The target is a thioredoxin-like fold domain-containing protein from Caldivirga, and the binder is a nanobody; residues are numbered sequentially along each chain as shown.

Target sequence: MEVIVITASWDVHLGFIKYHCRRLLRKGIPCEVTMINNNDAKELLIKYGVKNGIIRIPTVLVLSKNGVNVIDVYQLRSL

Starting binder sequence: EVQLVESGGGLVQPGGSLRLSCAASGRTSSIFVMAWFRQAPGQEREFVAGILVRDGFILYADSVRGRFTNSRDNSKNTLYLQMNSLRAEDTAVYYCAARHFAGGDVRLHASSFEYWGQGTLVTVSS

This is the structural model for those sequences.
Amino acid sequence: MEVIVITASWDVHLGFIKYHCRRLLRKGIPCEVTMINNNDAKELLIKYGVKNGIIRIPTVLVLSKNGVNVIDVYQLRSL
Amino acid sequence: EVQLVESGGGLVQPGGSLRLSCAASGRTSSIFVMAWFRQAPGQEREFVAGILVRDGFILYADSVRGRFTNSRDNSKNTLYLQMNSLRAEDTAVYYCAARHFAGGDVRLHASSFEYWGQGTLVTVSS
């Protein structure tokens, strides 16, 4: 299991994201925080974080053997 | 207040190209999103392309991806739409729109935009 968080410098959730991403790393779960202006992050955001004319910031992806799941940012706490 | 002025519309043959400009003036430093919308007769305004000004993130509607290029000249507060490989279905009035930051998810629906230009007509016909 690996976690990718796509966000922006203006995201009010940054502190929450950074705290829980560090917690996951201590548990041996890879967790990356990347910014929307990163080229690789742009492609992931378009694919998973844009729906019905809404760009979800942050977009939180959980990657596993079963594929990619999009979760709510507050669900980071439950991982 | 923000004023938006579109230009560059006109008549073009199918397969042709056209470049639209949107000049922004007034309180432009706090603009967060700029976008192009279009409206064909009898239809609602449809999102075409947008840019998150601070982040440089550009999004296109699926119908124009690969044919249209959205870009911005930061020094002139001007948004451009380069339209290539034009088709009859691209015929519409094209509008420039802008909005300030509102926090959270970025909504690209027409109702989310505060400022609108007058529109510029693009007609694609043989």

Nothing here was measured in a laboratory: the structures are computed, and each effect was called from a structure prediction model's interface score.

The first round began from the starting design, which served as the template, the running best on which each edit was tried. The edit was L108N, in CDR3. Leu108 packed against the target's Ile55 and paired backbone to backbone with the target's Gly53. With asparagine, the design was predicted to bind far less well, and the template stayed as it was. Asn108 was not placed with any confidence against the target. A likely reason is that a polar side chain is a poor substitute for a greasy one beside Ile55.

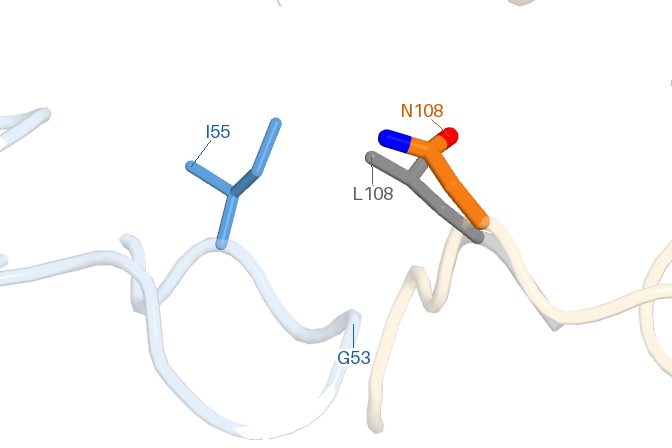
L108N laid onto the template's pose, with the old side chain in gray, the new one in orange and the target's Gly53 and Ile55 in blue. Here and below, any dashes link polar atoms that lie close in one sampled model; the text follows the consensus of the predictions, so the two can differ.

The next round paired R54S, in CDR2, with G104D, in CDR3. Arg54 had no lasting contact with the target, while Gly104 lightly touched the target's Trp10 and Ile57. The pair came out far behind in the prediction and was dropped. Ser54 now grazed Trp10, Asp104 held nothing steadily, and the neighboring Asp105 lost its packing on the target's Arg56. The side chain added at 104 may have been hard to accommodate, but the two edits were not separated.

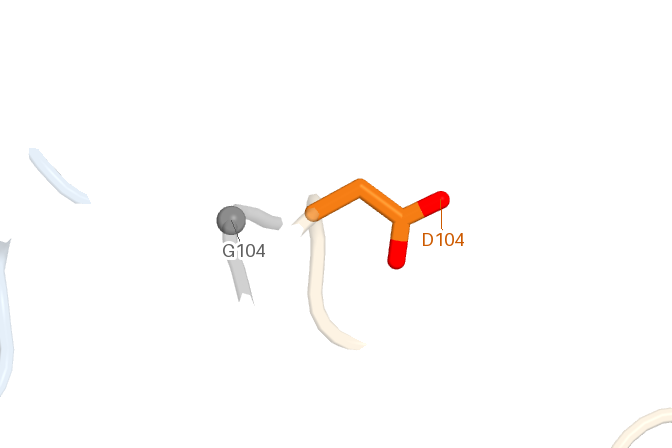
Close-up of G104D, with no target residue near enough to be drawn.

H100G came next, also in CDR3. His100 made no steady contact with the target. This edit was predicted to boost binding, so Gly100 became part of the template. Glycine made no steady contact either, so the contacts do not explain the gain; perhaps the loop was simply better off without a bulky side chain there.

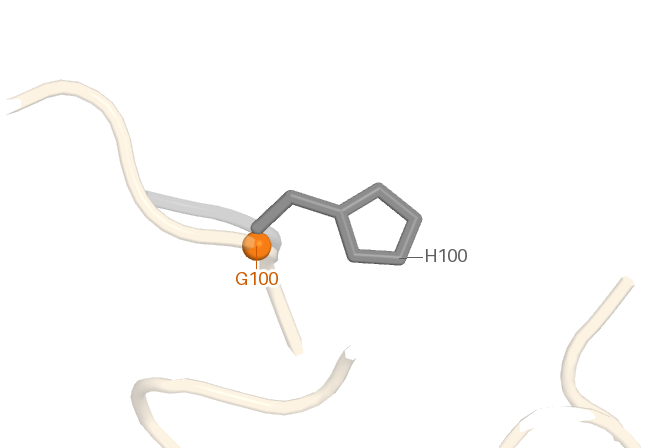
Close-up of H100G, with no target residue near enough to be drawn.

On that template, F57Y was combined with I58M, both in CDR2. Phe57 packed on the target's Lys42, Leu45, Ile46 and Ile55, whereas Ile58 had no steady contact. Together the edits were predicted to diminish binding, and the template was kept. Tyr57 still packed on Lys42, Leu45 and Ile55 and picked up Ile36, but it lost Ile46; Met58 remained without a partner. Tyrosine's added hydroxyl may sit poorly in so greasy a patch, though the share of I58M is unknown.

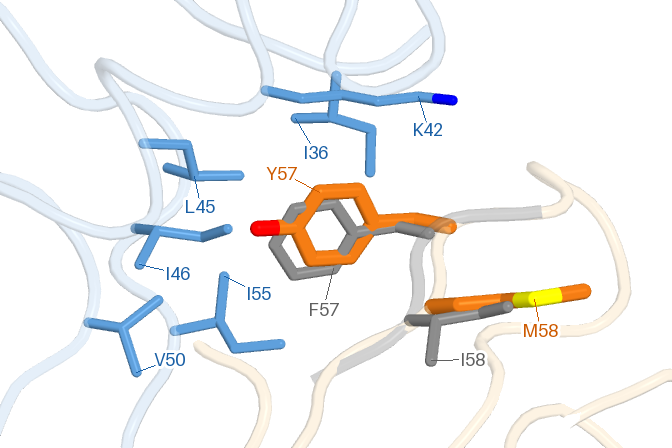
Close-up of F57Y and I58M, with the target's Ile36, Lys42, Leu45, Ile46, Val50 and Ile55.

The following round changed two adjacent CDR3 residues, R107I and L108G. Arg107 packed on the target's Ile54, and Leu108 held Ile55 and the backbone of Gly53 as before. The double edit fell far behind in the prediction, leaving the template unchanged. Neither new residue settled into a reliable position. Glycine has no side chain to cover Ile55, which may account for much of the loss, but R107I could have contributed.

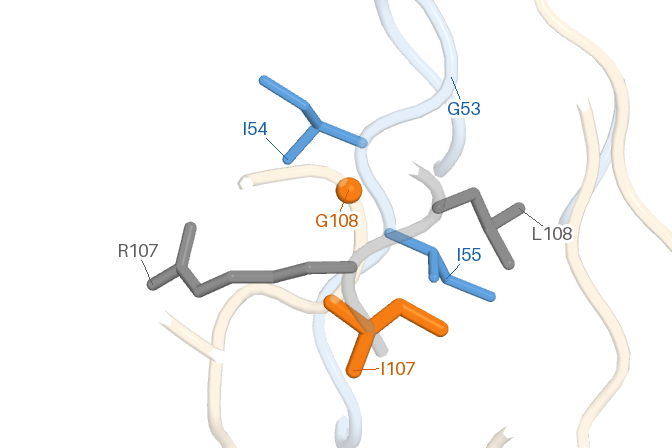
Close-up of R107I and L108G, with the target's Gly53, Ile54 and Ile55.

F32R in CDR1 was then tried with D105E in CDR3. Phe32 packed on Trp10 of the target; Asp105 packed on Ile54 and Arg56, and its side chain hydrogen-bonded to the backbone of Ile57. A large drop in binding was predicted, and neither edit was carried forward. Arg32 had no steady contact. Glu105 kept Ile54 but lost Arg56 and the bond to Ile57, although the binder's Gly104 gained a backbone pairing with Ile57. Elsewhere, Val106 lost its packing on Trp10, and His109 its hydrogen bond to the backbone of the target's Asn52. Swapping an aromatic ring for a charge beside Trp10 is a plausible cause, but the edits cannot be told apart.

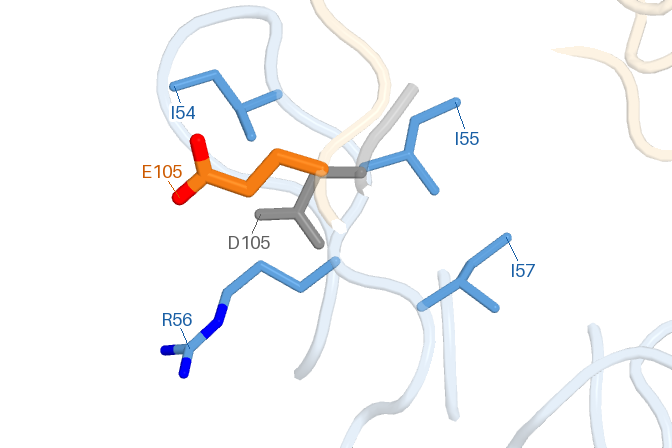
Close-up of D105E, with the target's Ile54, Ile55, Arg56 and Ile57.

Another pair followed: G56Y in CDR2 and L108R in CDR3. Gly56 lightly touched the target's Lys42, and Leu108 had the contacts already described. This pair, too, was predicted to weaken binding greatly, so the template stood. Neither Tyr56 nor Arg108 was modelled in a trustworthy position. Arginine would bring a positive charge to Ile55's greasy surface, a probable drawback, while the effect of G56Y remains unresolved.

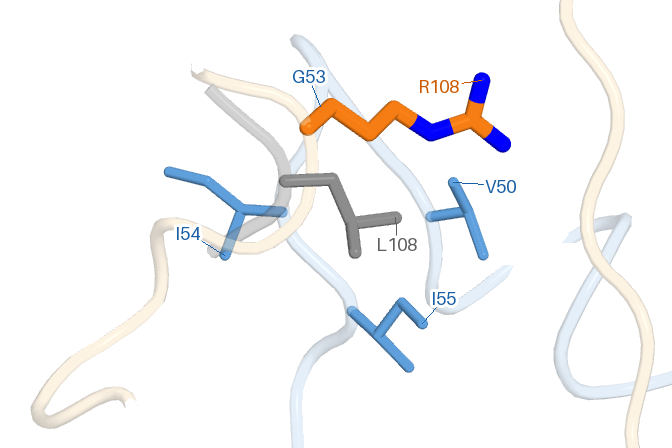
L108R laid onto the template's pose, with the target's Val50, Gly53, Ile54 and Ile55.

G100Y returned to the position where glycine had replaced histidine. Gly100 touched nothing steadily. Tyrosine came out behind in the prediction, and Gly100 was retained. Tyr100 found no steady contact either, so the interface again offers no direct explanation, though the result fits the idea that bulk is unwelcome here.

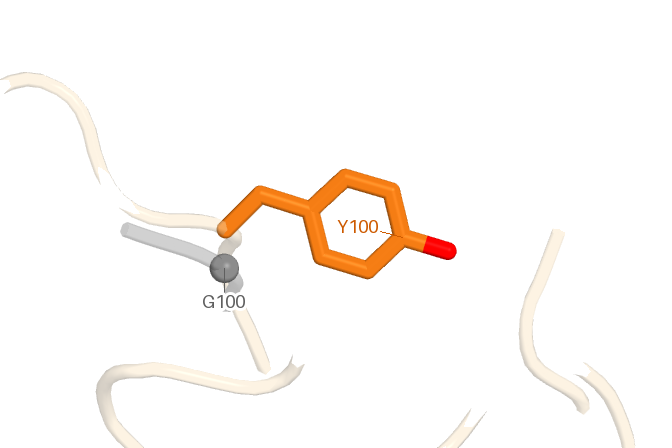
Close-up of G100Y, with no target residue near enough to be drawn.

L59R put a charge into CDR2, where Leu59 packed on the target's Val50 and Ile55. Predicted binding dropped sharply, and the edit was discarded. Arg59 still packed on Val50 but not on Ile55, while Val106 lost Trp10 and His109 lost its bond to the backbone of Asn52. The likely problem is a charged side chain in a spot lined by greasy ones.

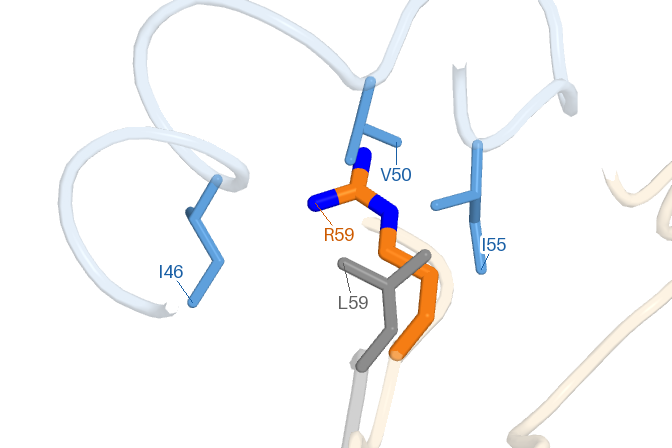
Close-up of L59R, with the target's Ile46, Val50 and Ile55.

With A102P, attention moved back to CDR3. Ala102 had no steady contact. The edit came out ahead in the prediction, and Pro102 joined the template. Proline packed on Trp10. Around it, Phe101 gained packing on the target's Val12, Gly103 paired backbone to backbone with Val12, and Asp105 did so with Ile57. Val106 lost Trp10 and His109 lost Asn52's backbone, so the gain was not free. Proline's compact, nonpolar ring probably suits the broad aromatic face of Trp10.

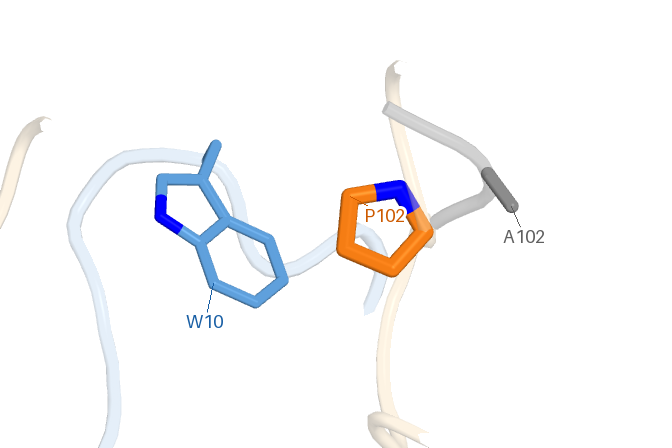
Close-up of A102P, with the target's Trp10.

G104L tested a greasy side chain at a position that lightly touched Trp10, Asp11 and Ile57 of the target. It was predicted to be much worse than the template, which did not change. Leu104 made slight contact with Val12, His13 and Ile57, but the packing of Phe101 on Val12 vanished, as did the backbone pairings of Gly103 with Val12 and Asp105 with Ile57. Leucine's bulk probably disturbed this closely fitted stretch.

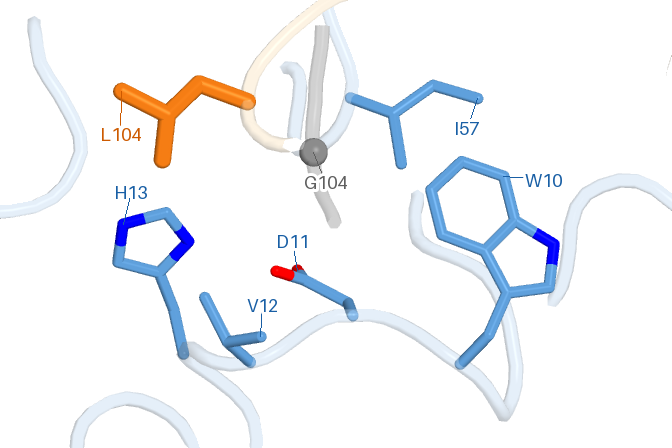
Close-up of G104L, with the target's Trp10, Asp11, Val12, His13 and Ile57.

The next round joined D55E in CDR2 to H109F in CDR3. Asp55 hydrogen-bonded to Trp10 and packed on Ile36; His109 lightly touched Asn52 and Gly53. The pair was predicted to boost binding, and both edits entered the template. Glu55 kept the earlier contacts, added packing on Trp10 and the target's Ala8, and formed a backbone hydrogen bond to Lys42. Phe109 packed on Gly53 and Ile54. Arg54 also gained a backbone hydrogen bond to the target's Asn37, and Phe57 gained packing on Ile36 and Val50. Glutamate's extra length and phenylalanine's greasy ring both offer plausible reasons, but no variant separated them.

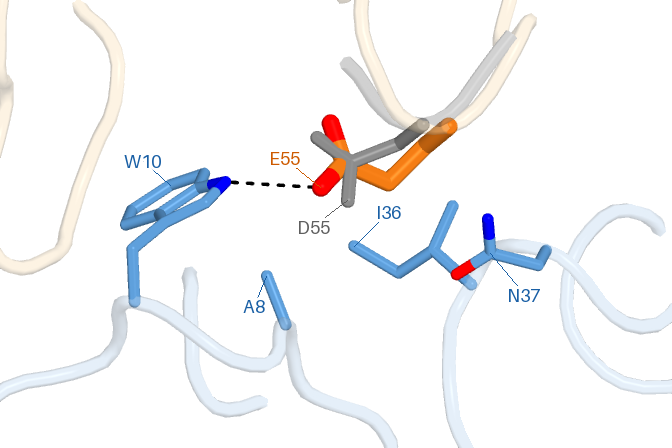
Close-up of D55E, with the target's Ala8, Trp10, Ile36 and Asn37.

P102L then replaced the proline that packed on Trp10. The prediction put leucine far behind, and Pro102 stayed. Leu102 had no steady contact. Gly56 gained a backbone hydrogen bond to Lys42, but Leu52 lost Ile55, Arg54 lost its bond to Asn37, and Glu55 lost its packing on Trp10. Since leucine is also nonpolar, greasiness alone seems insufficient; proline's compact ring may matter.

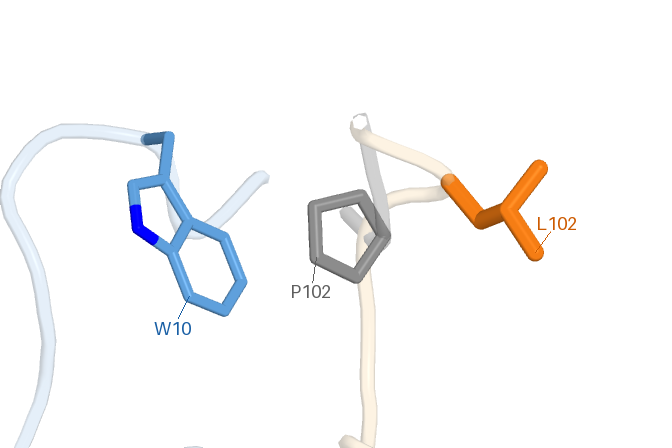
Close-up of P102L, with the target's Trp10.

V106M altered a CDR3 residue that packed on Ile55 and paired with its backbone. The edit was predicted to diminish binding and was not kept. Met106 preserved both contacts, but Phe109 lost its packing on Ile54. Methionine's longer side chain may have fitted less neatly than valine's.

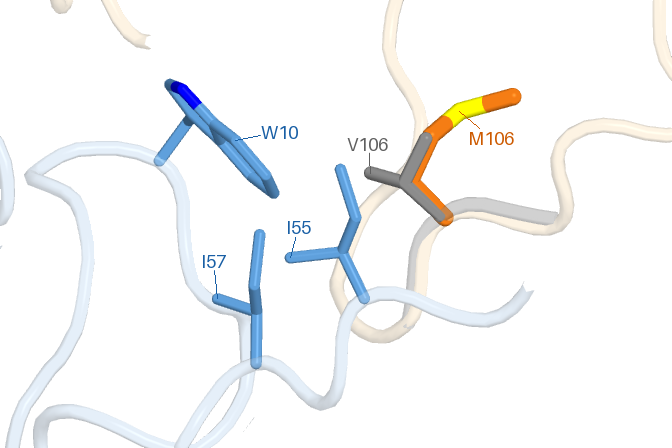
Close-up of V106M, with the target's Trp10, Ile55 and Ile57.

D105Y changed a residue that packed on Ile54, paired backbone to backbone with Ile57, and used its side chain to hydrogen-bond to Ile57's backbone. Tyrosine came out behind in the prediction, so Asp105 remained. Tyr105 kept Ile54 and the backbone pairing and added packing on Arg56 and Ile57, yet the side chain's hydrogen bond was gone. Losing that polar contact may have outweighed the added packing.

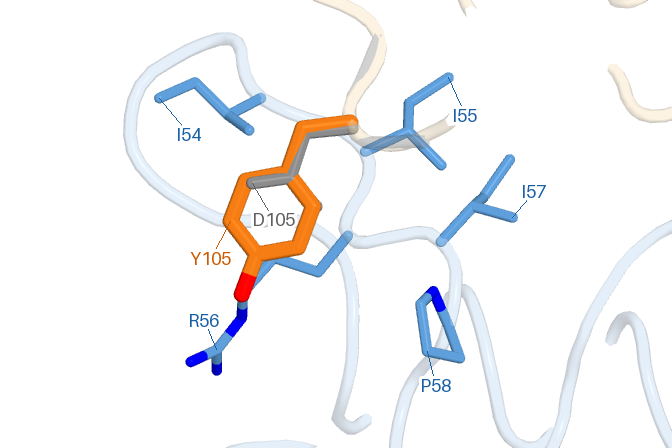
Close-up of D105Y, with the target's Ile54, Ile55, Arg56, Ile57 and Pro58.

G103M gave a side chain to a glycine whose backbone paired with that of Val12. Weaker binding was predicted, and the template held. Met103 made only slight contact with Val12, and Asp105 lost its backbone pairing with Ile57. The added bulk probably interfered with the close backbone approach.

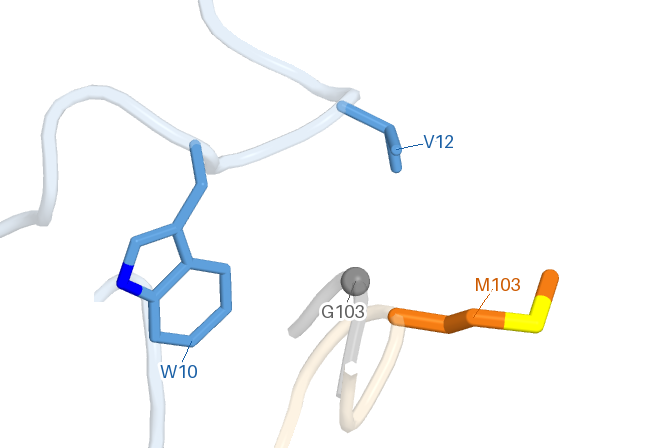
Close-up of G103M, with the target's Trp10 and Val12.

G103P was next combined with V106K. Gly103 still paired with Val12, and Val106 with Ile55, on which it also packed. The pair was predicted to bind far more weakly and went no further. Neither residue was placed convincingly. Lysine's charge is a poor match for Ile55, but how much each edit cost is unknown.

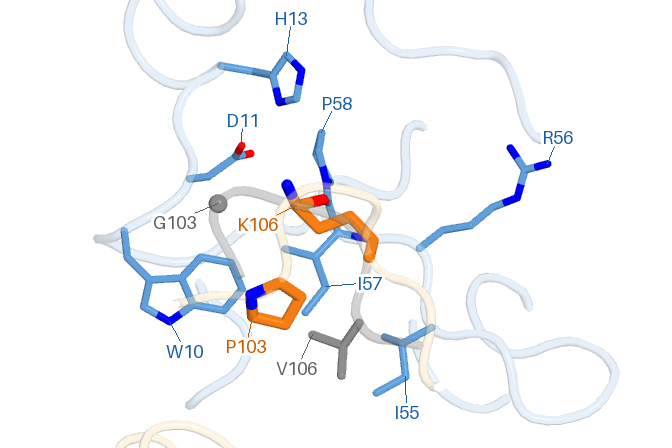
Close-up of G103P and V106K, with the target's Trp10, Asp11, His13, Ile55, Arg56, Ile57 and Pro58.

F101S removed an aromatic ring that packed on Trp10 and Val12. The prediction showed essentially no change, and the template kept Phe101. Ser101 merely grazed Trp10, which suggests that the ring's packing contributed little that the rest of the interface could not supply.

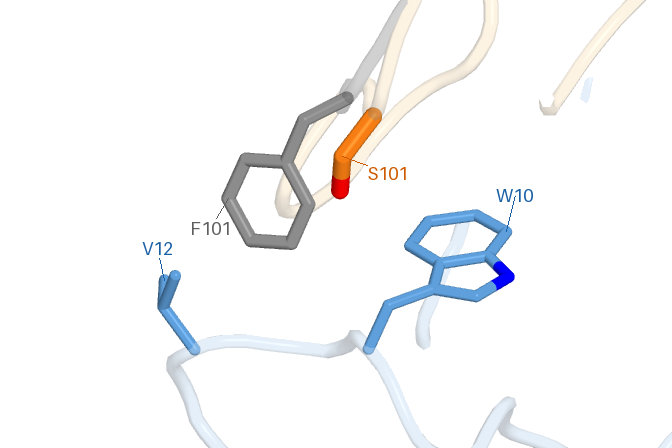
Close-up of F101S, with the target's Trp10 and Val12.

The best design overall was therefore the template carrying H100G, A102P, D55E and H109F, predicted to bind far better than the starting design, with a confidently modelled interface.

Final binder sequence: EVQLVESGGGLVQPGGSLRLSCAASGRTSSIFVMAWFRQAPGQEREFVAGILVREGFILYADSVRGRFTNSRDNSKNTLYLQMNSLRAEDTAVYYCAARGFPGGDVRLFASSFEYWGQGTLVTVSS

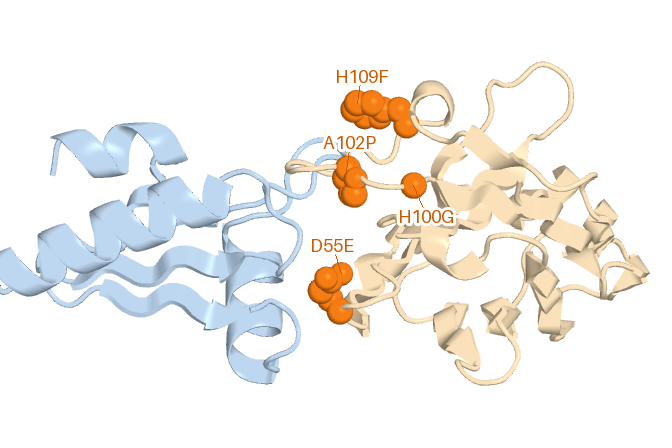
The whole final complex, with the target in pale blue, the binder in pale orange and the side chains that differ from the start as orange spheres.

The predictions favor a binder that covers this target's greasy surface and fits closely along its backbone. Leu108 should stay greasy to cover Ile55: asparagine alone was very costly, and glycine and arginine fared badly in pairs. Leu59 should likewise remain nonpolar against Val50 and Ile55. Phe57 serves the same patch, and tyrosine looks less suitable, though it was tested only alongside I58M.

Trp10 favors proline at 102 over alanine or leucine. Phe32 also packs there, but its importance is less certain because F32R came with D105E; Phe101 appears replaceable. Glutamate at 55 and phenylalanine at 109 are favored as a pair, with their separate merits unknown.

Asp105 suits the Ile57 backbone better than tyrosine, and probably better than glutamate. Val106 is preferred to methionine, and lysine looks unpromising. Glycine is favored at 100, 103 and 104, where larger side chains did worse, although some were tested only in pairs. Above all, the predictions advise against charge or polarity facing Ile55, and against bulk in the tight turns of CDR3.